The binder covers a long, mostly helical face of HxsD, a His-Xaa-Ser system protein from Pseudomonas. Nonpolar patches alternate with charged side chains along this surface, and a short strand and loop border one end.

The target sequence is: MNWPVIMHVCEAAYPLGVVQRAAYSLADTLAIEVSVETGQVKLSIFPSQDQLTLPSARVRPLVMHHLNDFALRNHINRETAGLREVLARAALTGCGLPQ

The starting design, a 94-residue minibinder, is: SSEAEKFIEKKVEKHTKIVEEMLEVSGYSLDDPDVKEIIEDHKKDIKEMYGELISLLKKLVKEGEAEKIAEFMEKYGDFSDEDLETLKKILSSS

Co-folded model of the target and the binder:
């Protein structure tokens, strides 16, 4: 397996914040350097340890899975975050309706 | 309930198409088995997220907290009018 493994994603689909959170979520397994080009985000992927037990064929699928997990959460959270916020405030105050 | 299942399946379809578009615009093939596995995992996540939403709304109805539901619908709802009508049907049948 030759390092780094290079991946590119469309910035419009995977904004830098999504990519950075995905990279952080993999830090125990992969060290990911992130750079921005016009319209694209480049990921340069290295092992976090000298001996990586992850098969080389699984590196790109693993990174893509985490990218999509964080991107999907952004889309769904916009529709549902308001209710979760209302309930979280109510639980913290013990009085019901948030201010 | 049948209305809750329809609502969830509509949301699964909507957000699955979004994930597919994000993958395709980034140059990945939807025919790739690894991509298909990722999509199926996300369908399960979508079902869980909206299932929890419906469960929370039903809890509020049972607890008589209609004012919290009204606040959600007025202030925090990014749902379409069609979605809101479906949610009202789900909550009235519970």
């Amino acid at each position: 397996m030759n390092w780094p493994v290079i991946m590119h994603v469309c910035e419009a689909a995977y904004p830098l914040g999504v990519v950075q959170r995905a990279a952080y979520s993999l830090a125990d397994t992969l060290a990911i350097e992130v750079s921005v080009e016009t319209g694209q985000v480049k990921l340069s992927i290295f092992p976090s340890q000298d001996q990586l037990t992850l098969p080389s064929a699984r590196v790109r699928p693993l990174v893509m899975h985490h990218l999509n997990d964080f991107a999907l959460r952004n889309h769904i959270n916009r529709e549902t975050a308001g209710l979760r916020e209302v309930l979280a405030r109510a639980a913290l105050t013990g009085c019901g309706l948030p201010q | 309930s049948s209305e809750a299942e329809k609502f969830i399946e509509k949301k699964v379809e909507k957000h699955t198409k979004i994930v597919e578009e994000m993958l395709e615009v980034s140059g990945y093939s939807l025919d790739d088995p690894d991509v298909k596995e990722i999509i199926e995992d996300h369908k399960k996540d979508i079902k869980e997220m909206y299932g929890e939403l419906i469960s929370l709304l039903k809890k509020l109805v049972k607890e008589g907290e209609a004012e919290k539901i009204a606040e959600f619908m007025e202030k925090y709802g990014d749902f379409s009018d069609e979605d809101l009508e479906t949610l009202k049907k789900i909550l009235s049948s519970s």

All structures and binding changes described here come from computation, and none has been tested in the laboratory.

At the outset, the binder's first helix runs from target E79 past H75 and A71 to the strand bearing V9 and C10. Its second helix stretches from target R58 past M64, D69 and I76 to L87. Each design adds one mutation to the best design so far and is compared with it.

H42K, in the binder's second helix, is predicted to be very helpful. The histidine rests against target N68, D69 and L72. Lysine keeps the contacts with N68 and L72 and forms a salt bridge with D69, probably because its flexible chain delivers a full positive charge where histidine is mostly neutral. Elsewhere, binder H15 gains a hydrogen bond to target E79. This becomes the best design so far.

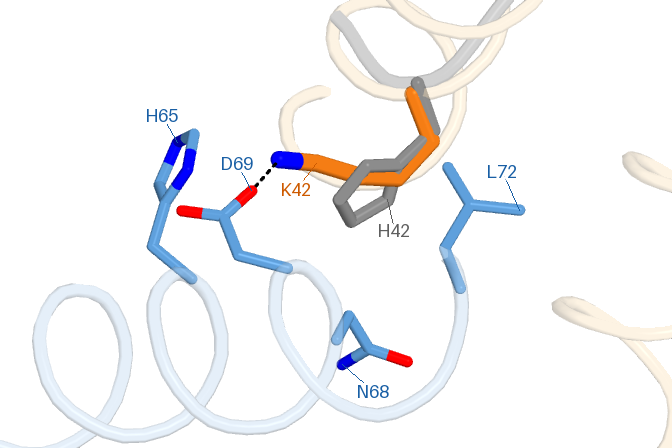
H42K beside target H65, N68, D69 and L72, with the old side chain gray, the new one orange and target residues blue. Dashes in these pictures mark polar contacts in a single prediction; the text follows the consensus of the predictions, so the two can differ.

D78K, in a binder loop, is predicted to be harmless, with no clear gain. A backbone hydrogen bond to target E79 disappears, and the lysine finds no lasting partner. Neighboring binder F79 also loses contacts while others appear elsewhere, so the changes may offset each other. D78 stays.

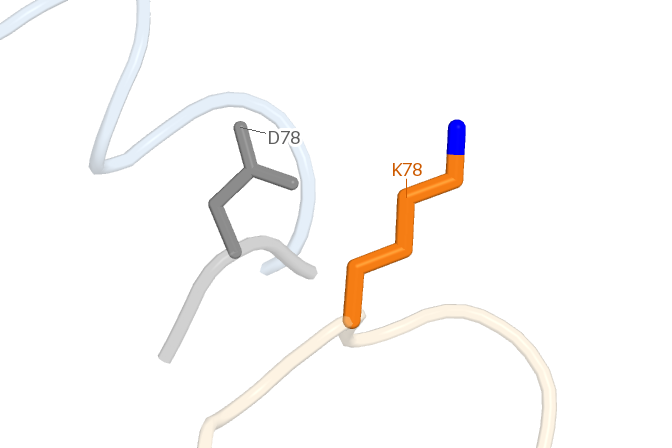
D78K, with the old binder laid onto the new pose and no target residue close enough to draw.

Y50E, in the second helix, is predicted to be harmful. The tyrosine lies against target I76 and hydrogen-bonds to E79. Glutamate gives up both interactions and sets its negative charge near that of E79, while binder L53 and L57 lose touch with target L83. A new salt bridge to target R84 apparently cannot repay these losses, and the tyrosine is retained.

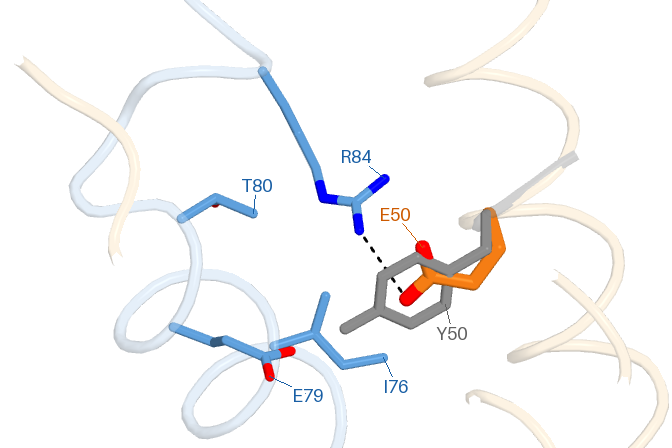
Y50E with target I76, E79, T80 and R84.

For L23N, in the first helix, the prediction is very harmful. Leucine only grazes target Y14, M64 and N68, yet with asparagine the binder has no reliable placement. A polar amide may be costly to bury in this largely nonpolar setting. The mutation is dropped.

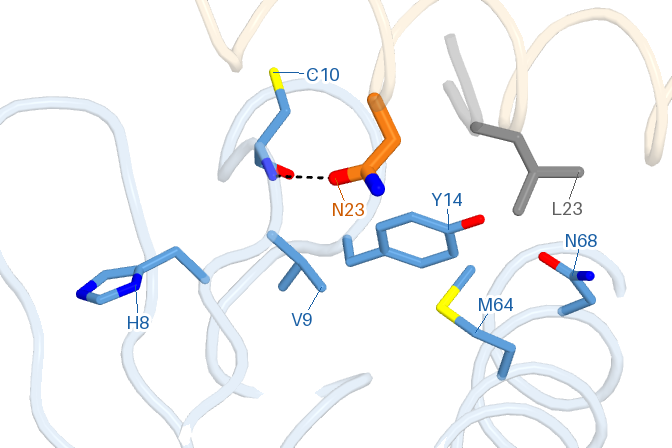
L23N with target H8, V9, C10, Y14, M64 and N68.

S26G, at the end of the same helix, is predicted to be severely harmful. Serine sits against target V9 and hydrogen-bonds to the backbone of C10. Glycine has no side chain for either role and may also loosen the helix. The complex can no longer be modelled with confidence, and S26 remains.

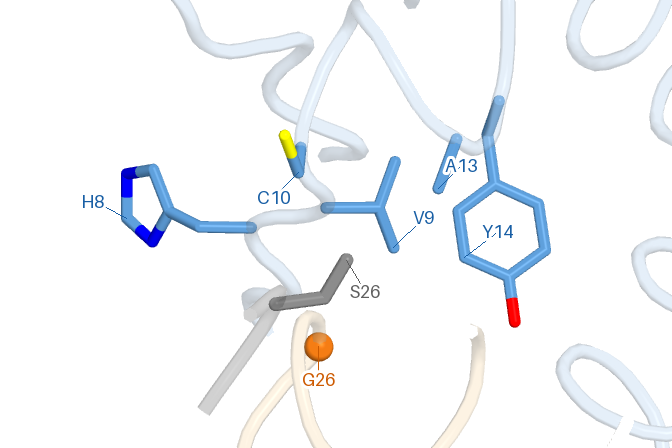
S26G with target H8, V9, C10, A13 and Y14.

M73Q, in the third helix, is predicted to be helpful. Methionine makes only a glancing contact with target L83, and glutamine has no consistent target contact in this design, so the contacts do not explain the gain. The best design so far now carries H42K and M73Q.

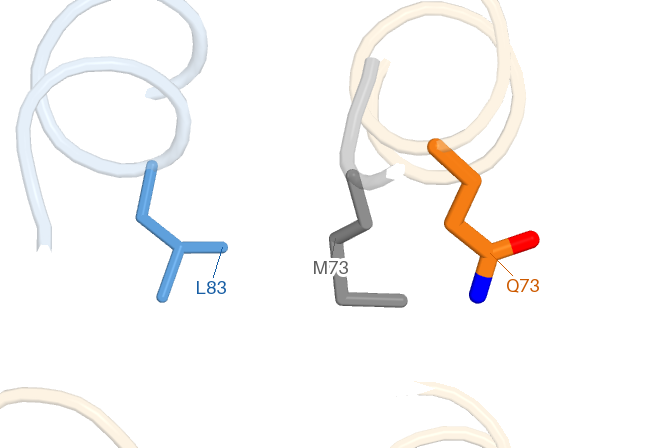
M73Q near target L83.

E65I, also in the third helix, is predicted to be harmful. Glutamate has no regular partner on the target, and isoleucine merely brushes target A90. The contacts offer little explanation, though an exposed position may suit a charged residue better than a branched hydrophobic one. E65 is kept.

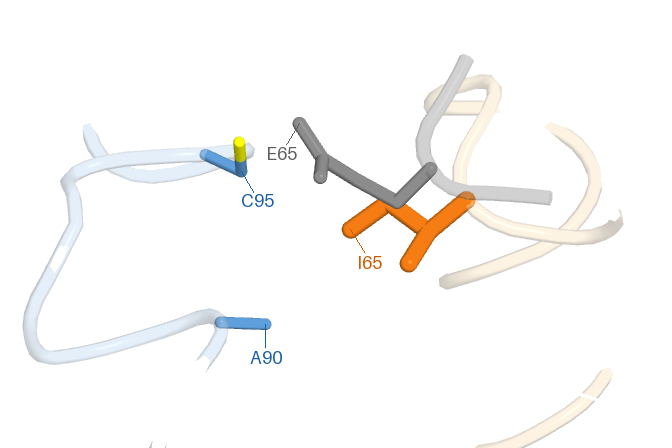
E65I near target A90 and C95.

I38W, in the second helix, comes out as very harmful in the prediction. Isoleucine fits against target M64, H65 and N68, whereas the tryptophan design finds no dependable binding position. The rigid double ring is probably too large for the space between the helices, and the mutation is discarded.

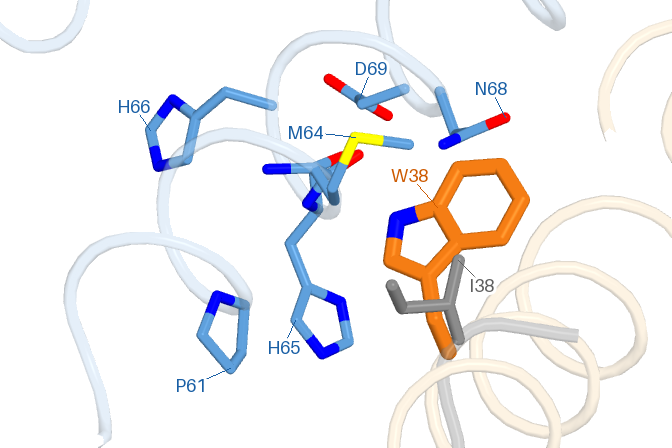
I38W laid onto the earlier design's pose, with target P61, M64, H65, H66, N68 and D69.

Two turns along that helix, I46R is predicted to be harmful. Both side chains touch target L72, but with arginine the binder shifts. Hydrogen bonds form to target H65, while binder K14 and H15 lose their bonds to target E79 and binder D34 loses its salt bridge to R58. A long, charged side chain seems a poor match for this hydrophobic spot, so I46 stays.

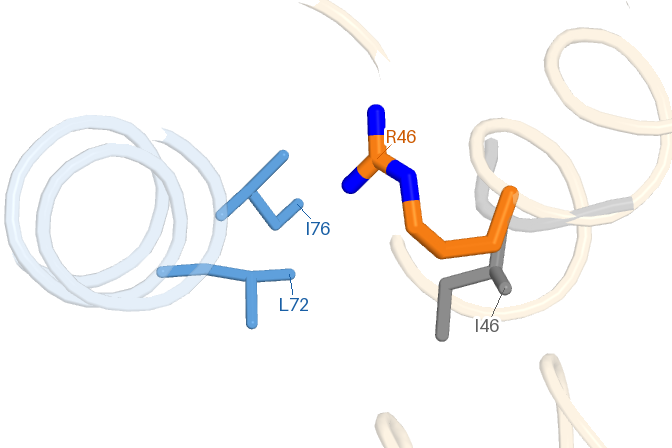
I46R with target L72 and I76, the old binder laid onto the new pose.

The prediction for K11H, in the first helix, is harmful. Lysine lies along target E79 and forms a salt bridge with it. Histidine, shorter and mostly uncharged, hardly reaches the glutamate, and the lost charge pair is the likely cost. The lysine is retained.

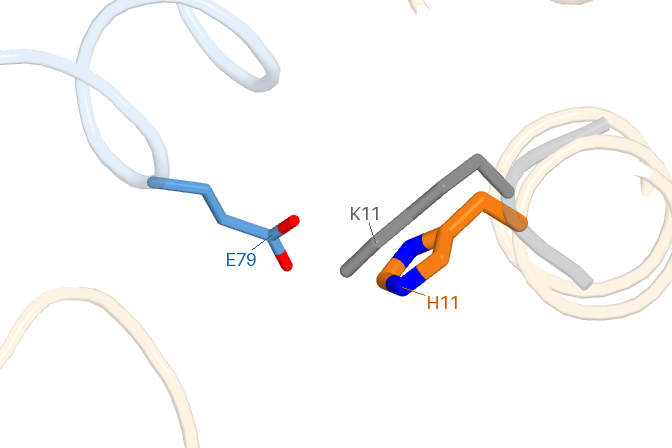
K11H beside target E79.

D41E, in the second helix, is predicted to be harmful. Aspartate touches target H65, and glutamate keeps that contact and adds a hydrogen bond. The contacts therefore leave the decline unexplained, and show that an extra modelled bond need not improve a design. D41 remains.

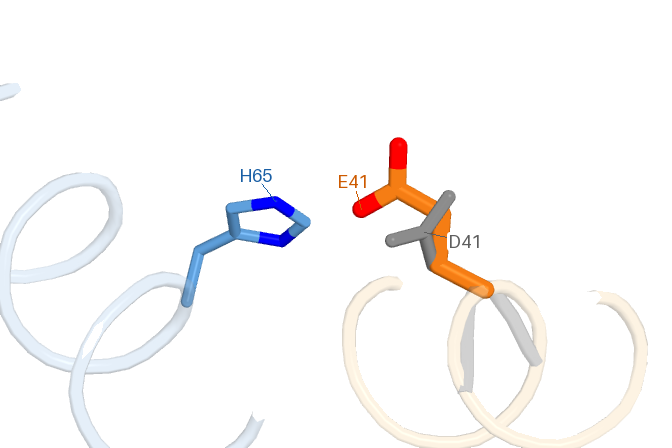
D41E beside target H65.

M22L, in the first helix, is predicted to be strongly harmful. Methionine nestles among target A13, Y14 and A71, and leucine keeps Y14 and A71 but misses A13. Binder V25 and S26 also lose their hold on the target strand, including the hydrogen bond to C10. The shorter, branched side chain may seat this end of the helix differently. Methionine is kept.

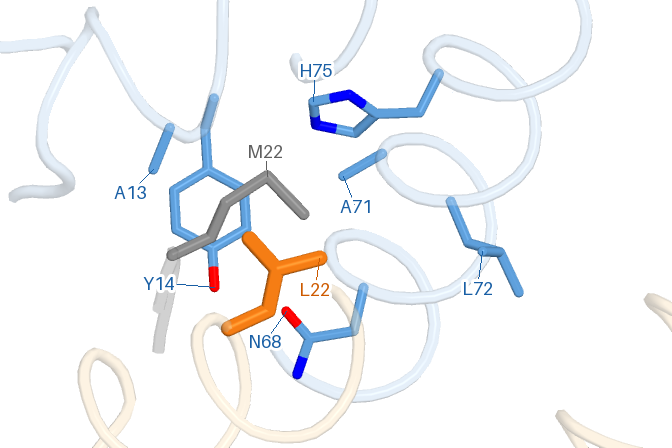
M22L with target A13, Y14, N68, A71, L72 and H75.

At the next binder position, L23K is predicted to be very harmful. Leucine's light contacts with target Y14, M64 and N68 give way to a complex with no trustworthy arrangement. As with asparagine, the likely difficulty is a polar group in a sheltered site, this time with a full charge. The mutation is set aside.

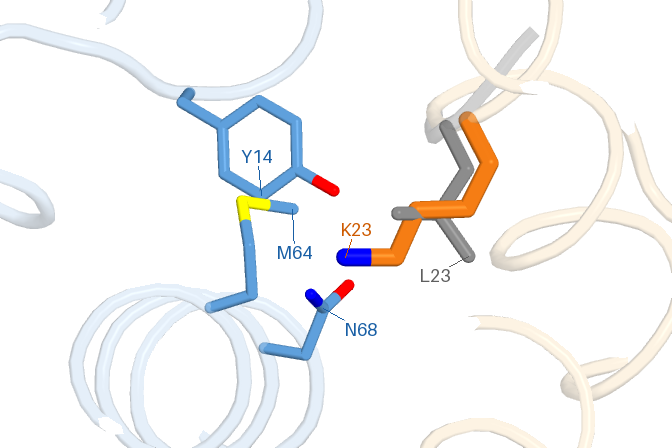
L23K laid onto the earlier design's pose, with target Y14, M64 and N68.

S26M is predicted to be highly harmful. In place of serine's contact with target V9 and hydrogen bond to C10, methionine leans on target M64. Binder V25 loses C10 as well, which suggests that a long side chain cannot fit against the strand. Serine stays.

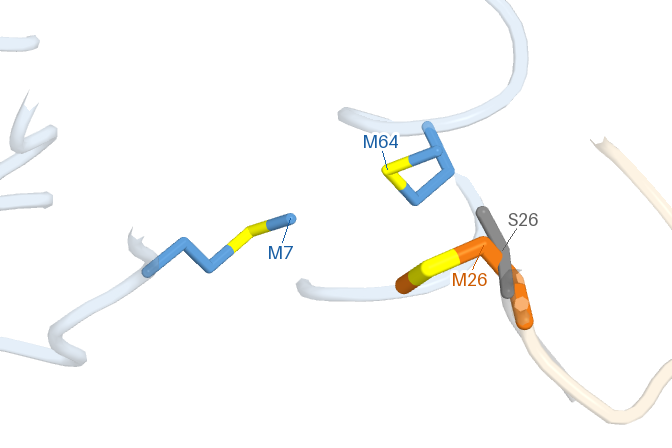
S26M with target M7 and M64, the old binder laid onto the new pose.

K42A is predicted to be harmful. Alanine gives up the salt bridge to target D69 and the contact with N68, and only skims L72. Since lysine outperforms both histidine and alanine, its charge and reach appear to be what this position needs. K42 is retained.

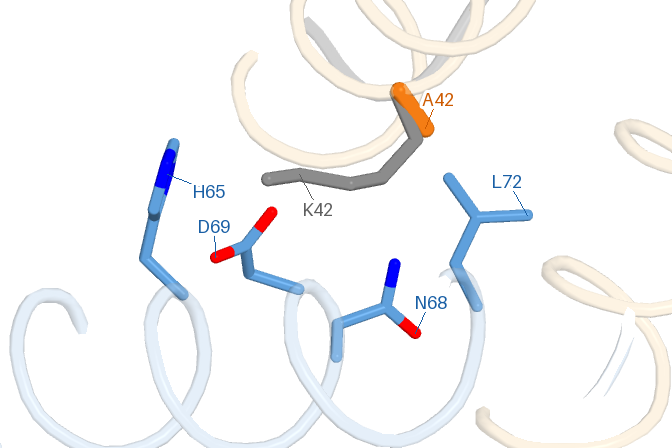
K42A with target H65, N68, D69 and L72.

S26A is also predicted to be harmful, though less so than glycine or methionine. Removing only the hydroxyl costs the hydrogen bond to target C10 and the contact with V9. All three replacements lack that hydroxyl, and alanine perhaps does least damage because it is small and favors a helix. S26 remains.

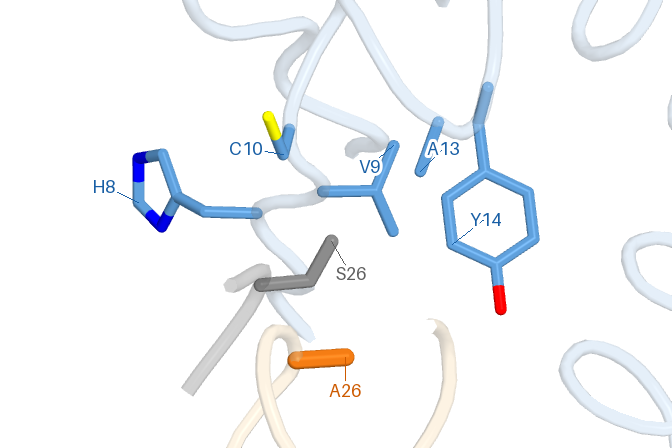
S26A with target H8, V9, C10, A13 and Y14.

L23I is predicted to be helpful. Where leucine loosely touches target Y14, M64 and N68, isoleucine settles against N68. Elsewhere, binder D41 gains a hydrogen bond to target H65, and binder E37 loses a salt bridge to R58. Unlike asparagine and lysine, isoleucine keeps the site nonpolar, and its earlier branch point may fit more snugly. The mutation is carried forward.

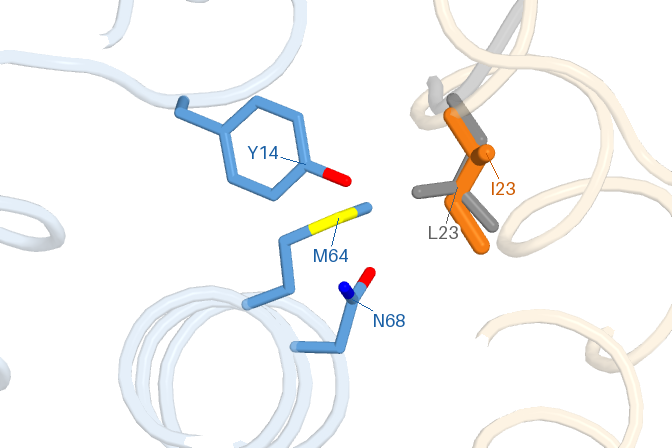
L23I with target Y14, M64 and N68.

The best design overall combines L23I, H42K and M73Q. It is predicted to be far better than the start, with a confidently modelled interface. In this complex, binder Q73 hydrogen-bonds to the backbone of target E79, G82 and L83, although these bonds are not evident when the mutation first appears.

The final sequence is: SSEAEKFIEKKVEKHTKIVEEMIEVSGYSLDDPDVKEIIEDKKKDIKEMYGELISLLKKLVKEGEAEKIAEFQEKYGDFSDEDLETLKKILSSS

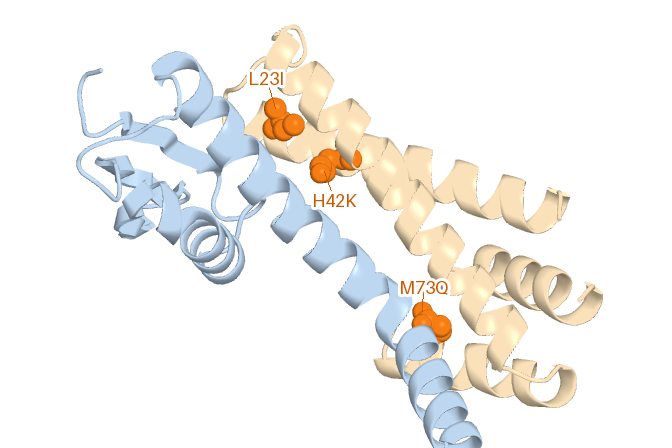
The final complex, with the target pale blue, the binder pale orange and side chains that differ from the start as orange spheres.

Against this target, the predictions favor a close-fitting nonpolar middle held by well-placed polar groups. Target D69 calls for a long, positive side chain at binder position 42, and target E79 for lysine at 11 and a tyrosine at 50 that also covers I76. The target strand is best met by serine at 26, small and able to hydrogen-bond to the C10 backbone. Between these anchors, the preferred residues are methionine at binder 22 against target A13, Y14 and A71, isoleucine at 23 and 38 around target N68 and M64, and isoleucine at 46 against L72. Glutamine at binder 73, glutamate at 65 and aspartate at 41 are also favored, for less clear reasons.

The predictions weigh against polar or charged residues at binder 23 and 46, extra bulk at 26 and 38, and an acid at 50 next to target E79. They also advise care with apparently conservative swaps, since exchanging one hydrophobic side chain for another is expected to help at 23 and to do great harm at 22.